# A nanobody against the hydrogenase maturation peptidase HycI

The binder covers a patch of the bacterial peptidase HycI where loops meet helices, and where exposed hydrophobic side chains lie among charged ones. No measurements enter this account: every structure and outcome is a prediction.

Target sequence: MPNLKTELKKKLKDATRIAVLGVGSELRCDDVAGLLVAENLKKQLEKRKNPKAKIFIGYTAPENLSGEIIKYKPTHIIIIDSADAGKKAGSIMLINYEEIGGISFSTHKLPLKMMVDYLLQSLKTGIVMIGIQPKTLKFGECISKEVKKSIDQITKTILEII

Starting nanobody sequence: QVQLVESGGGVVQAGGSLRLSCAASGSLFRFGVMAWYRQAPGNVRRLVAAITINGDDTNYEDSVRGRFTISRDNAENTVSLQMNSLKPEDTAIYYCNVRQYDPAKHDFVNSWGQGTQVTVSS

Folding the sequences together gives this model.
């Protein structure tokens, strides 16, 4: 795996206002991953004066927060979701725009690509997509060990950059 | 720790209705699921219906879809199960469940009620 911190730093070069959008579902085990990263970041950022980033928790319909994100006027948006790309469980992916169509995300109503397109039309912003490969999406199961490790790794990495 | 108290069980004729209610004492964490399970004699406990704590998503067992409705009252920390068109095979002990992410434990934890009996007579 490439060094996540190094790659994320490249994508966030010159960032001054970062929106972090957590996407996920509490009904499907590992599909909660994006929500937990966002919540962990939110708790840590509350301790900071004048934080560089603002946290948005979109659940399975993140498009409902598009207006708030646009009003925040971010230079960069980090979207964090579970992403089923057929990789090893817990794999962390930086997803390019061109890859979005081939990946299953947690969104229920509007495909994630359509929200990304709307944000790019509405803002002069860079978009960074972080995916976490789930082990299981079955109702009632606990978060897998692999995904827990990835949640912690992504949280720590983002906190070191922002 | 969340404590759960179920109410609304009883005996009803086939075709009738009952409304189960479950009150959660204590604060809920932000992320989780409130659910009803049921257990008929000699069977394992099975999911009936679930709703996310924020109310954005639900899940139903196929045999109750269209007859049962799970709902949450945000102000009262309660979850309800409206059961219509009841059948004898719905007879079971119904359990309230809260499954929520505990940030201190870095995982989901379960809380269960003591159960309420629903009996549907023919």
């Amino acid at each position: 795996m490439p060094n996540l911190k190094t790659e994320l730093k490249k994508k966030l070069k010159d960032a001054t206002r970062i929106a972090v959008l957590g996407v996920g579902s509490e009904l499907r085990c590992d599909d909660v991953a994006g929500l937990l990263v966002a919540e962990n970041l939110k708790k840590q950022l509350e301790k900071r004066k004048n934080p560089k980033a603002k946290i948005f928790i979109g659940y399975t319909a993140p498009e409902n927060l598009s207006g708030e994100i646009i009003k925040y006027k971010p230079t960069h948006i980090i979207i964090i979701d579970s992403a089923d790309a057929g990789k090893k469980a817990g794999s962390i992916m930086l997803i390019n725009y061109e890859e979005i169509g081939g990946i299953s995300f947690s969104t229920h109503k509007l495909p994630l690509k359509m929200m990304v397109d709307y944000l790019l039309q509405s803002l002069k912003t860079g978009i960074v997509m972080i995916g976490i490969q789930p082990k299981t999406l079955k109702f009632g199961e606990c978060i897998s060990k692999e995904v827990k490790k990835s949640i912690d790794q992504i949280t720590k990495t983002i906190l070191e950059i922002i | 720790q969340v404590q759960l108290v179920e109410s609304g069980g009883g005996v009803v004729q086939a075709g009738g209705s009952l409304r189960l209610s479950c009150a959660a004492s204590g604060s809920l964490f932000r992320f989780g699921v409130m659910a009803w399970y049921r257990q008929a004699p000699g069977n394992v406990r099975r999911l009936v219906a679930a709703i996310t704590i924020n109310g954005d998503d639900t899940n139903y067992e196929d045999s109750v879809r269209g007859r049962f409705t799970i709902s949450r009252d945000n102000a009262e920390n309660t979850v309800s199960l409206q059961m219509n068109s009841l059948k004898p095979e719905d007879t079971a002990i119904y359990y309230c469940n809260v499954r929520q992410y505990d940030p201190a434990k870095h995982d989901f934890v379960n809380s269960w009620g003591q159960g309420t009996q629903v009996t549907v007579s023919s």

Residues are numbered sequentially along each chain, without an antibody scheme. At the start, the binder's CDR1 loop lies against target E26, L36 and E39, CDR2 against L27, Y59 and F139, and CDR3 against L36, G140, I143 and K148. Each trial makes replacements in the binder and is compared with the baseline, the best design so far.

## Trial 1: D57S + R99N

Q: What does D57S + R99N, in CDR2 and CDR3, do?

A: Computed binding goes down sharply. Binder D57 rests on target L27, and binder R99 hydrogen-bonds to the backbone of target G140. The shorter replacements may not reach these partners, but the model cannot place the variant reliably. The baseline stays.

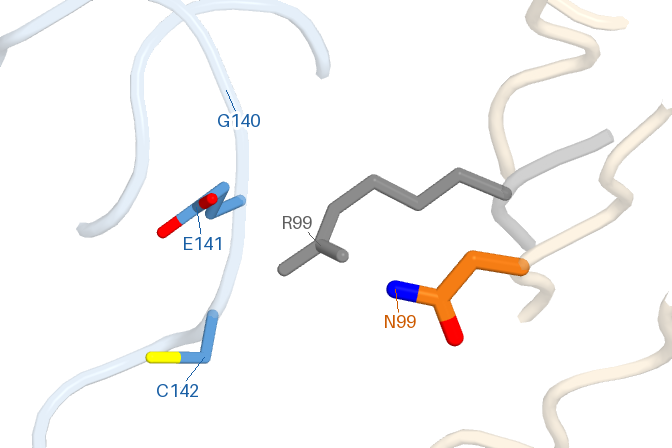
R99N near target G140, E141 and C142, with the old side chain gray, the new one orange and target residues blue. In every panel, a dashed line is a polar contact in that particular model; the text counts only contacts that most of the models share.

## Trial 2: G32D + D107G

Q: How does G32D + D107G, in CDR1 and CDR3, fare?

A: It is predicted to impair binding and is dropped. Binder G32's backbone hydrogen bond to target E26 disappears, as does binder D107's salt bridge to target K148. Neither new residue makes steady contact. Glycine has no charge to offer the lysine, and aspartate may be unwelcome beside a glutamate.

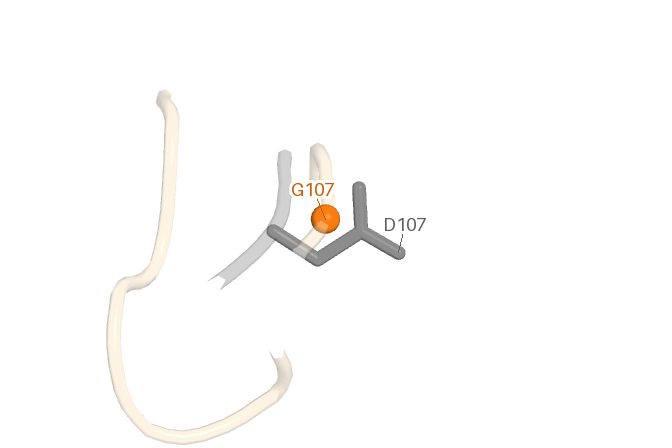
D107G, with the old binder laid onto the new pose and no target residue close enough to draw.

## Trial 3: T52I + D57F

Q: What follows from T52I + D57F, both in CDR2?

A: The pair is expected to hurt, so the baseline holds. Binder I52 keeps the threonine's contacts with target E26 and L27 and adds target Y59, which binder N54 lets go. Binder F57 only grazes target L27, where aspartate sat snugly, suggesting that the ring fits poorly.

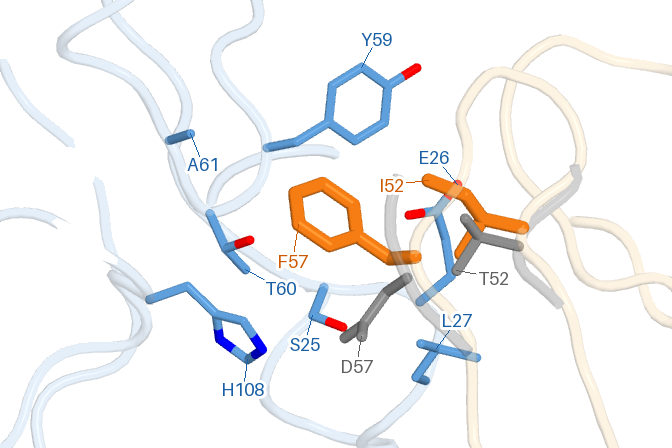
D57F and T52I near target E26, L27, Y59 and H108.

## Trial 4: V33T + Y101N

Q: What comes of V33T + Y101N, in CDR1 and CDR3?

A: The variant is far less likely to bind, by the model, and is discarded. Binder V33 touches target E26, L27 and F139, while binder Y101 covers target L36 and I143. Both replacements bring polar groups to largely hydrophobic partners, a plausible cost, though no dependable pose emerges to show it.

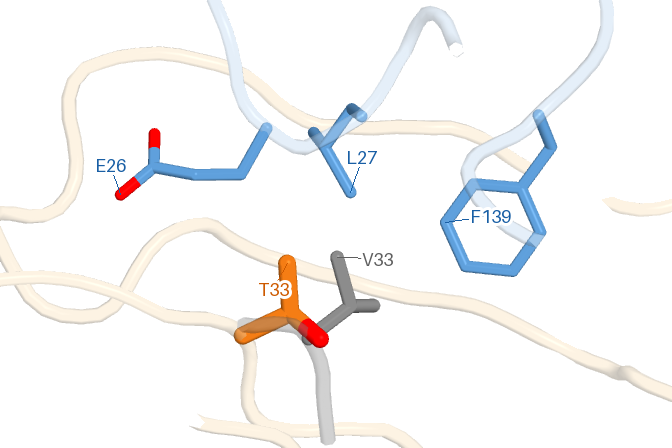
V33T near target E26, L27 and F139.

## Trial 5: Y101I + P103Y

Q: How does CDR3 respond to Y101I + P103Y?

A: Computed binding goes up, and both replacements enter the baseline. Binder I101 keeps target L36 and trades I143 for E26. Where proline only brushed target K43, binder Y103 lies against E39, N40 and K43, with a backbone hydrogen bond to N40. Binder H106 also settles onto target L36, K148 and I151. Broader coverage of the helices probably explains the gain.

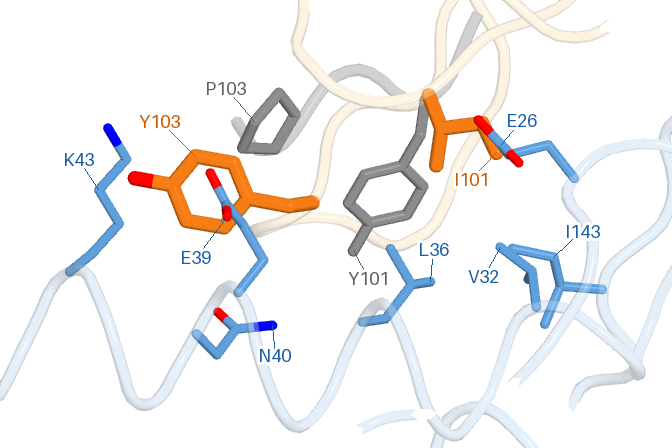
P103Y and Y101I near target E26, L36, E39, N40 and K43.

## Trial 6: N54S + R99Y

Q: What is the effect of N54S + R99Y, in CDR2 and CDR3?

A: The result is expected to be a much weaker binder and is not kept. Binder S54 touches target Y59 as asparagine did. Binder Y99 leans on target E141 but lacks arginine's hydrogen bond to the G140 backbone, and binder Y103 leaves target N40. Losing arginine is the likelier cause, though it is not tested alone.

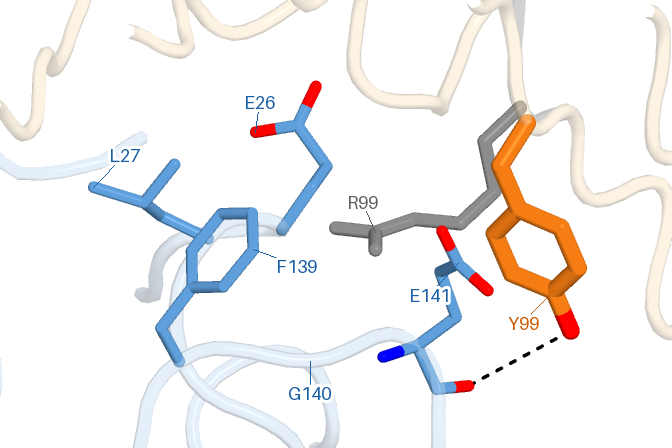
R99Y near target F139, G140 and E141.

## Trial 7: D57H + I101V

Q: Where does D57H + I101V, in CDR2 and CDR3, lead?

A: Computed binding falls steeply, leaving the baseline in place. Binder D57 now hydrogen-bonds to target S25 beside L27, and binder I101 contacts target E26 and L36. Histidine removes the negative charge and valine shortens the hydrophobic reach. Either could matter, but the new pose is too uncertain to say.

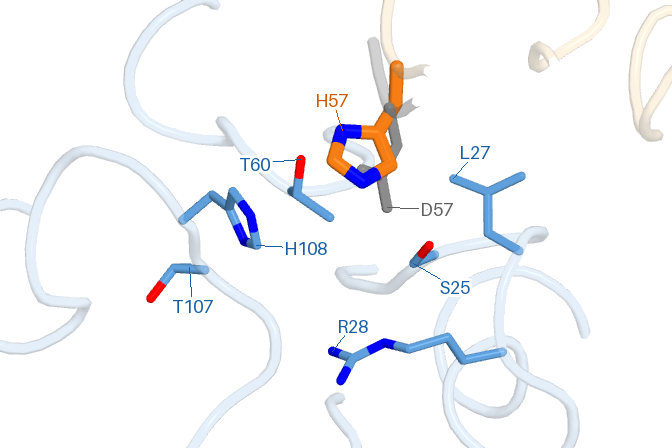
D57H near target S25, L27 and R28.

## Trial 8: R99L + N110H

Q: What does R99L + N110H do within CDR3?

A: It is predicted to impair binding severely and is set aside. Binder H110 hydrogen-bonds to target E141, where asparagine had no steady partner. Binder L99, however, cannot make arginine's side-chain bond to target G140 and hardly reaches E141, while binder I101 leaves target L36. The new bond apparently cannot offset these losses.

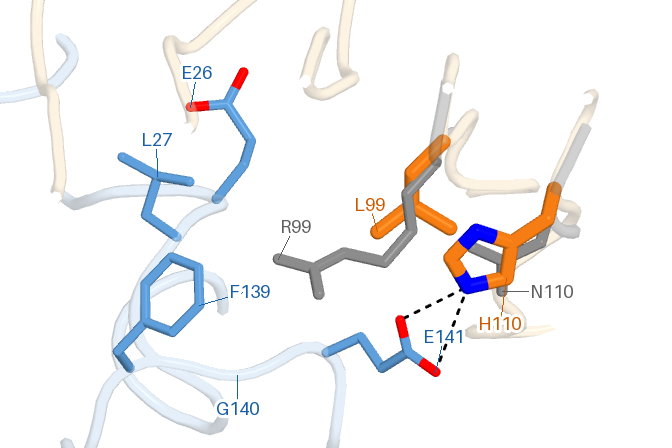
R99L and N110H near target G140 and E141.

## Trial 9: F31M + V33R

Q: How does CDR1 take F31M + V33R?

A: Binding becomes far less likely, by the model, and neither replacement stays. Binder F31 spreads over target residues including L35, L36 and Y59, and binder V33 meets target E26 and L27. Losing the ring or crowding the valine's site with a long charged chain could be responsible; no trustworthy pose is available.

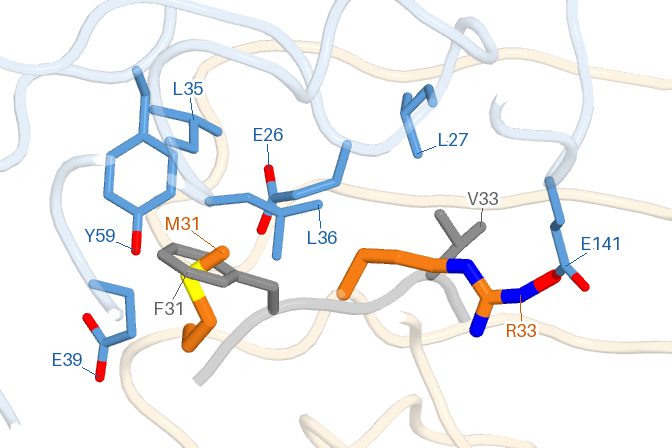
F31M and V33R near target E26, L27, L35 and L36.

## Trial 10: N54R + N59D

Q: What happens with N54R + N59D in CDR2?

A: This pair is predicted to improve binding and joins the baseline. Binder R54 retains the contact with target Y59 and adds a salt bridge to E26. Binder N59 only skimmed target L27 and F139, whereas D59 sits against F139 and forms a salt bridge with R28. Binder Y37, in the framework, gains a hydrogen bond to target E141, although CDR1 loses some contacts. Each new charge meets its opposite, so both may contribute.

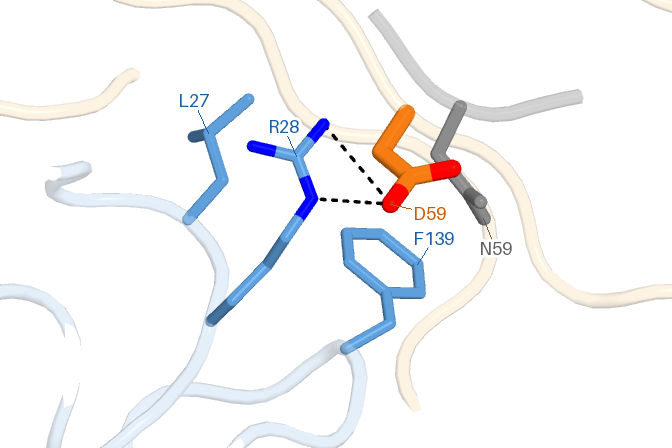
N59D near target L27, R28 and F139.

## Trial 11: A50L + N110T

Q: What results from A50L + N110T, in CDR2 and CDR3?

A: Computed binding goes down a long way, and the baseline stands. Binder L50 adds target L27 to alanine's contact with F139, but binder D57 loses its salt bridge to target R28 and binder D59 stops resting on that arginine. Binder T110 gives up a faint contact with target E141. Leucine's bulk may push CDR2 out of position.

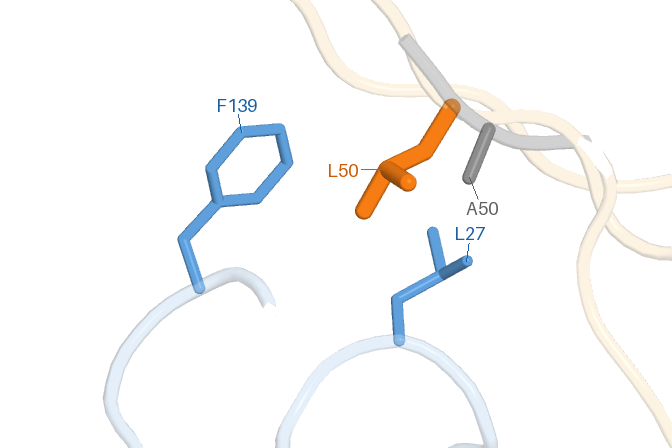
A50L near target L27 and F139.

## Trial 12: G32K + I101N

Q: How does G32K + I101N, in CDR1 and CDR3, compare?

A: A weaker binder is expected, so the pair is dropped. Binder K32 forms a salt bridge with target E39, where glycine only grazed E26. Binder N101 hydrogen-bonds to E39 too, but gives up isoleucine's contact with target L36, which binder F31 also leaves. The polar links seem a poor exchange for covering that leucine.

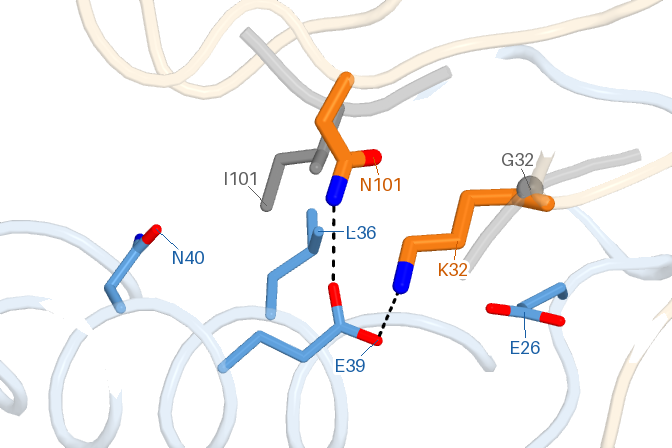
I101N and G32K near target E26, L36 and E39.

## Trial 13: G32L + D107E

Q: What does G32L + D107E, in CDR1 and CDR3, bring?

A: It is expected to help, and both replacements are carried forward. Binder E107 preserves aspartate's salt bridge to target K148. Binder L32 has no steady partner, where glycine had a faint one in target E26. Binder F31 leaves target L36, but binder Y103 and H106 move onto it. Glutamate's extra length may let CDR3 settle better, though the replaced residues' own contacts do not explain the gain.

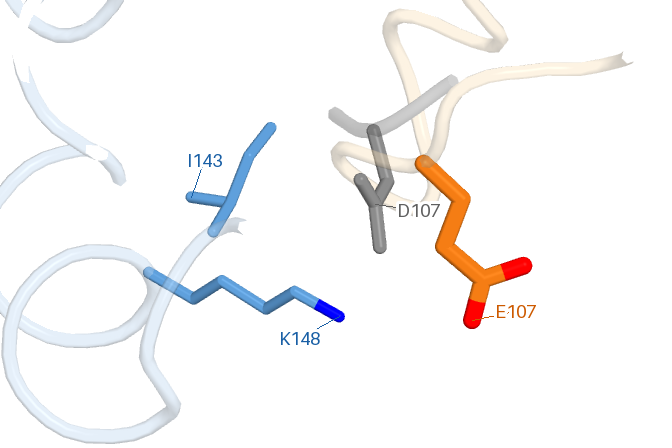
D107E near target I143 and K148.

## Trial 14: D59Y + E107F

Q: What is the outcome of D59Y + E107F, in CDR2 and CDR3?

A: The pair is expected to hurt badly and is not adopted. Binder Y59 still touches target F139 but loses aspartate's salt bridge to R28. Binder F107 finds no steady partner in place of target K148. Neutral rings cannot reproduce either charge pair, which probably accounts for the drop.

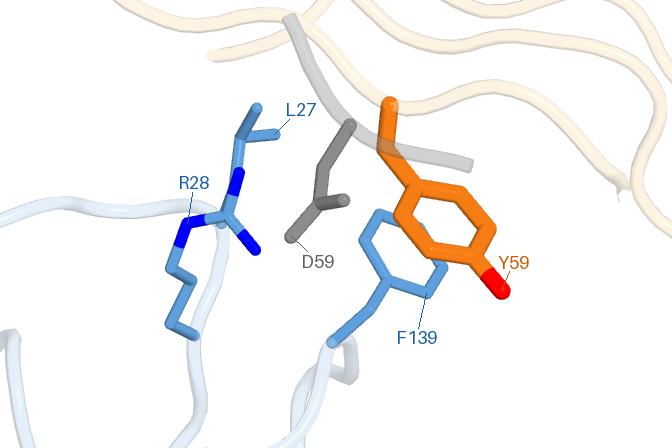
D59Y near target L27, R28 and F139.

## Trial 15: R99Y + Y103R

Q: What does R99Y + Y103R in CDR3 produce?

A: The model makes this variant much less likely to bind, and the baseline remains. Binder R99 now has a salt bridge to target E141, which tyrosine reduces to simple contact. Binder R103 pairs with target E39 but approaches the like-charged K43 and gives up tyrosine's hold on L36, as does binder H106. Both the lost charge pair and the less covered leucine may count.

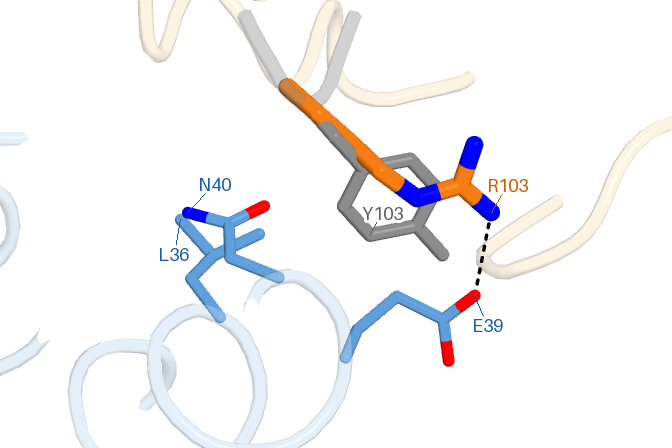
Y103R near target L36, E39 and N40.

## Trial 16: I101Y + F108L

Q: How does I101Y + F108L in CDR3 turn out?

A: Computed binding goes down, so neither is kept. Binder Y101 still meets target L36, and binder L108 keeps phenylalanine's partners, target E141 and I143. The losses lie elsewhere: binder Y103 and H106 leave L36, and binder D57 loses its bond to target S25. The larger tyrosine may displace its neighbors.

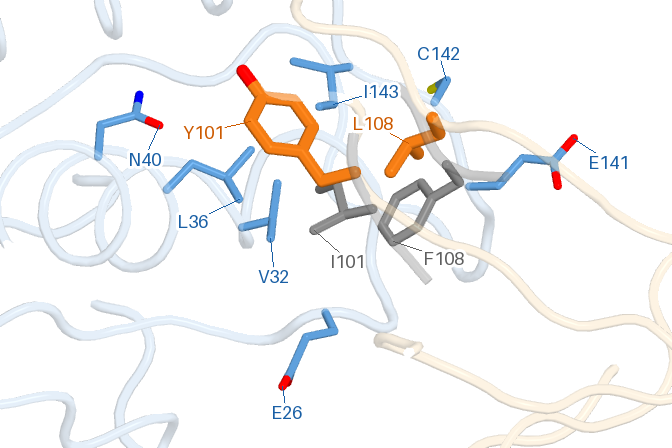
F108L and I101Y near target L36, E141 and I143.

## Trial 17: R54A + D56R

Q: What does R54A + D56R do in CDR2?

A: It is predicted to impair binding and is discarded. Binder A54 keeps target Y59 but loses arginine's salt bridge to E26. Binder R56 makes no steady contact, where aspartate brushed target K109, and binder D57 parts from target S25, L27 and R28. The positive charge seems useful only where it has a partner.

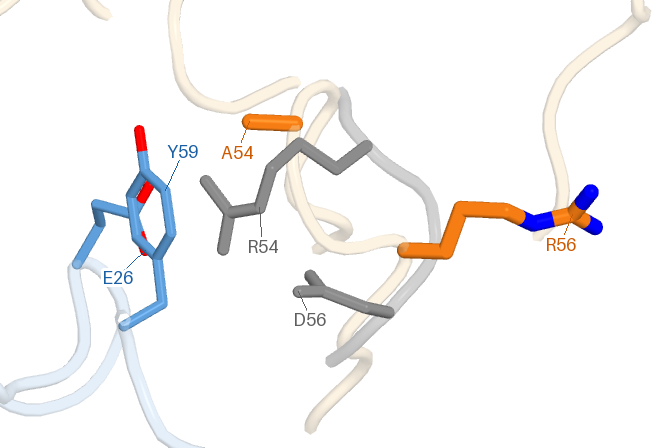
R54A and D56R near target E26 and Y59.

## The final design

The best design comes from trial 13 and carries G32L + N54R + N59D + Y101I + P103Y + D107E. It is expected to be a much stronger binder than the start, and its interface is modelled with confidence.

Final sequence: QVQLVESGGGVVQAGGSLRLSCAASGSLFRFLVMAWYRQAPGNVRRLVAAITIRGDDTDYEDSVRGRFTISRDNAENTVSLQMNSLKPEDTAIYYCNVRQIDYAKHEFVNSWGQGTQVTVSS

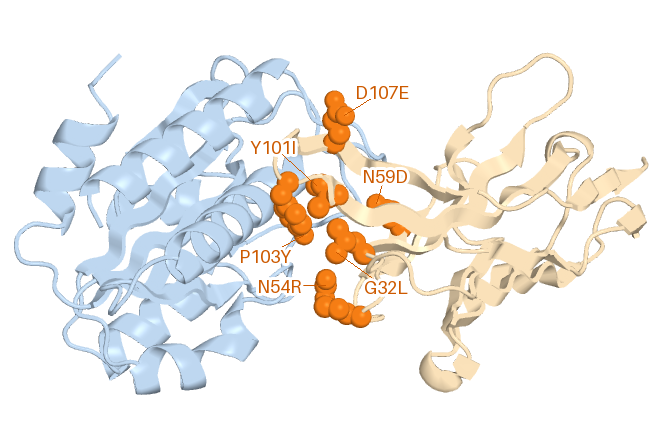
The whole final complex, with the target pale blue, the binder pale orange and side chains that differ from the start as orange spheres.

## What this target wants from a binder

The predictions favor hydrophobic contacts bordered by matched charges, with CDR2 and CDR3 carrying most of the interface. Because replacements come in pairs, each single preference is an inference.

For charge, they favor acidic residues at binder 57 and 59 facing target R28, arginine at binder 54 facing target E26, and an acid at binder 107 facing target K148. Arginine at binder 99 suits the target's G140 and E141 loop, supported by hydrogen bonds from binder Y37 and N110. Every variant lacking that arginine has far lower computed binding.

For packing, they favor binder I101, Y103 and H106 together over target L36, and binder F108 on target I143. Compact side chains at binder 33, 50 and 52, with framework L47, suit target L27 and F139.

The predictions argue against bulk at those compact positions, rings in place of the paired charges, and new polar links gained at the cost of covering target L36.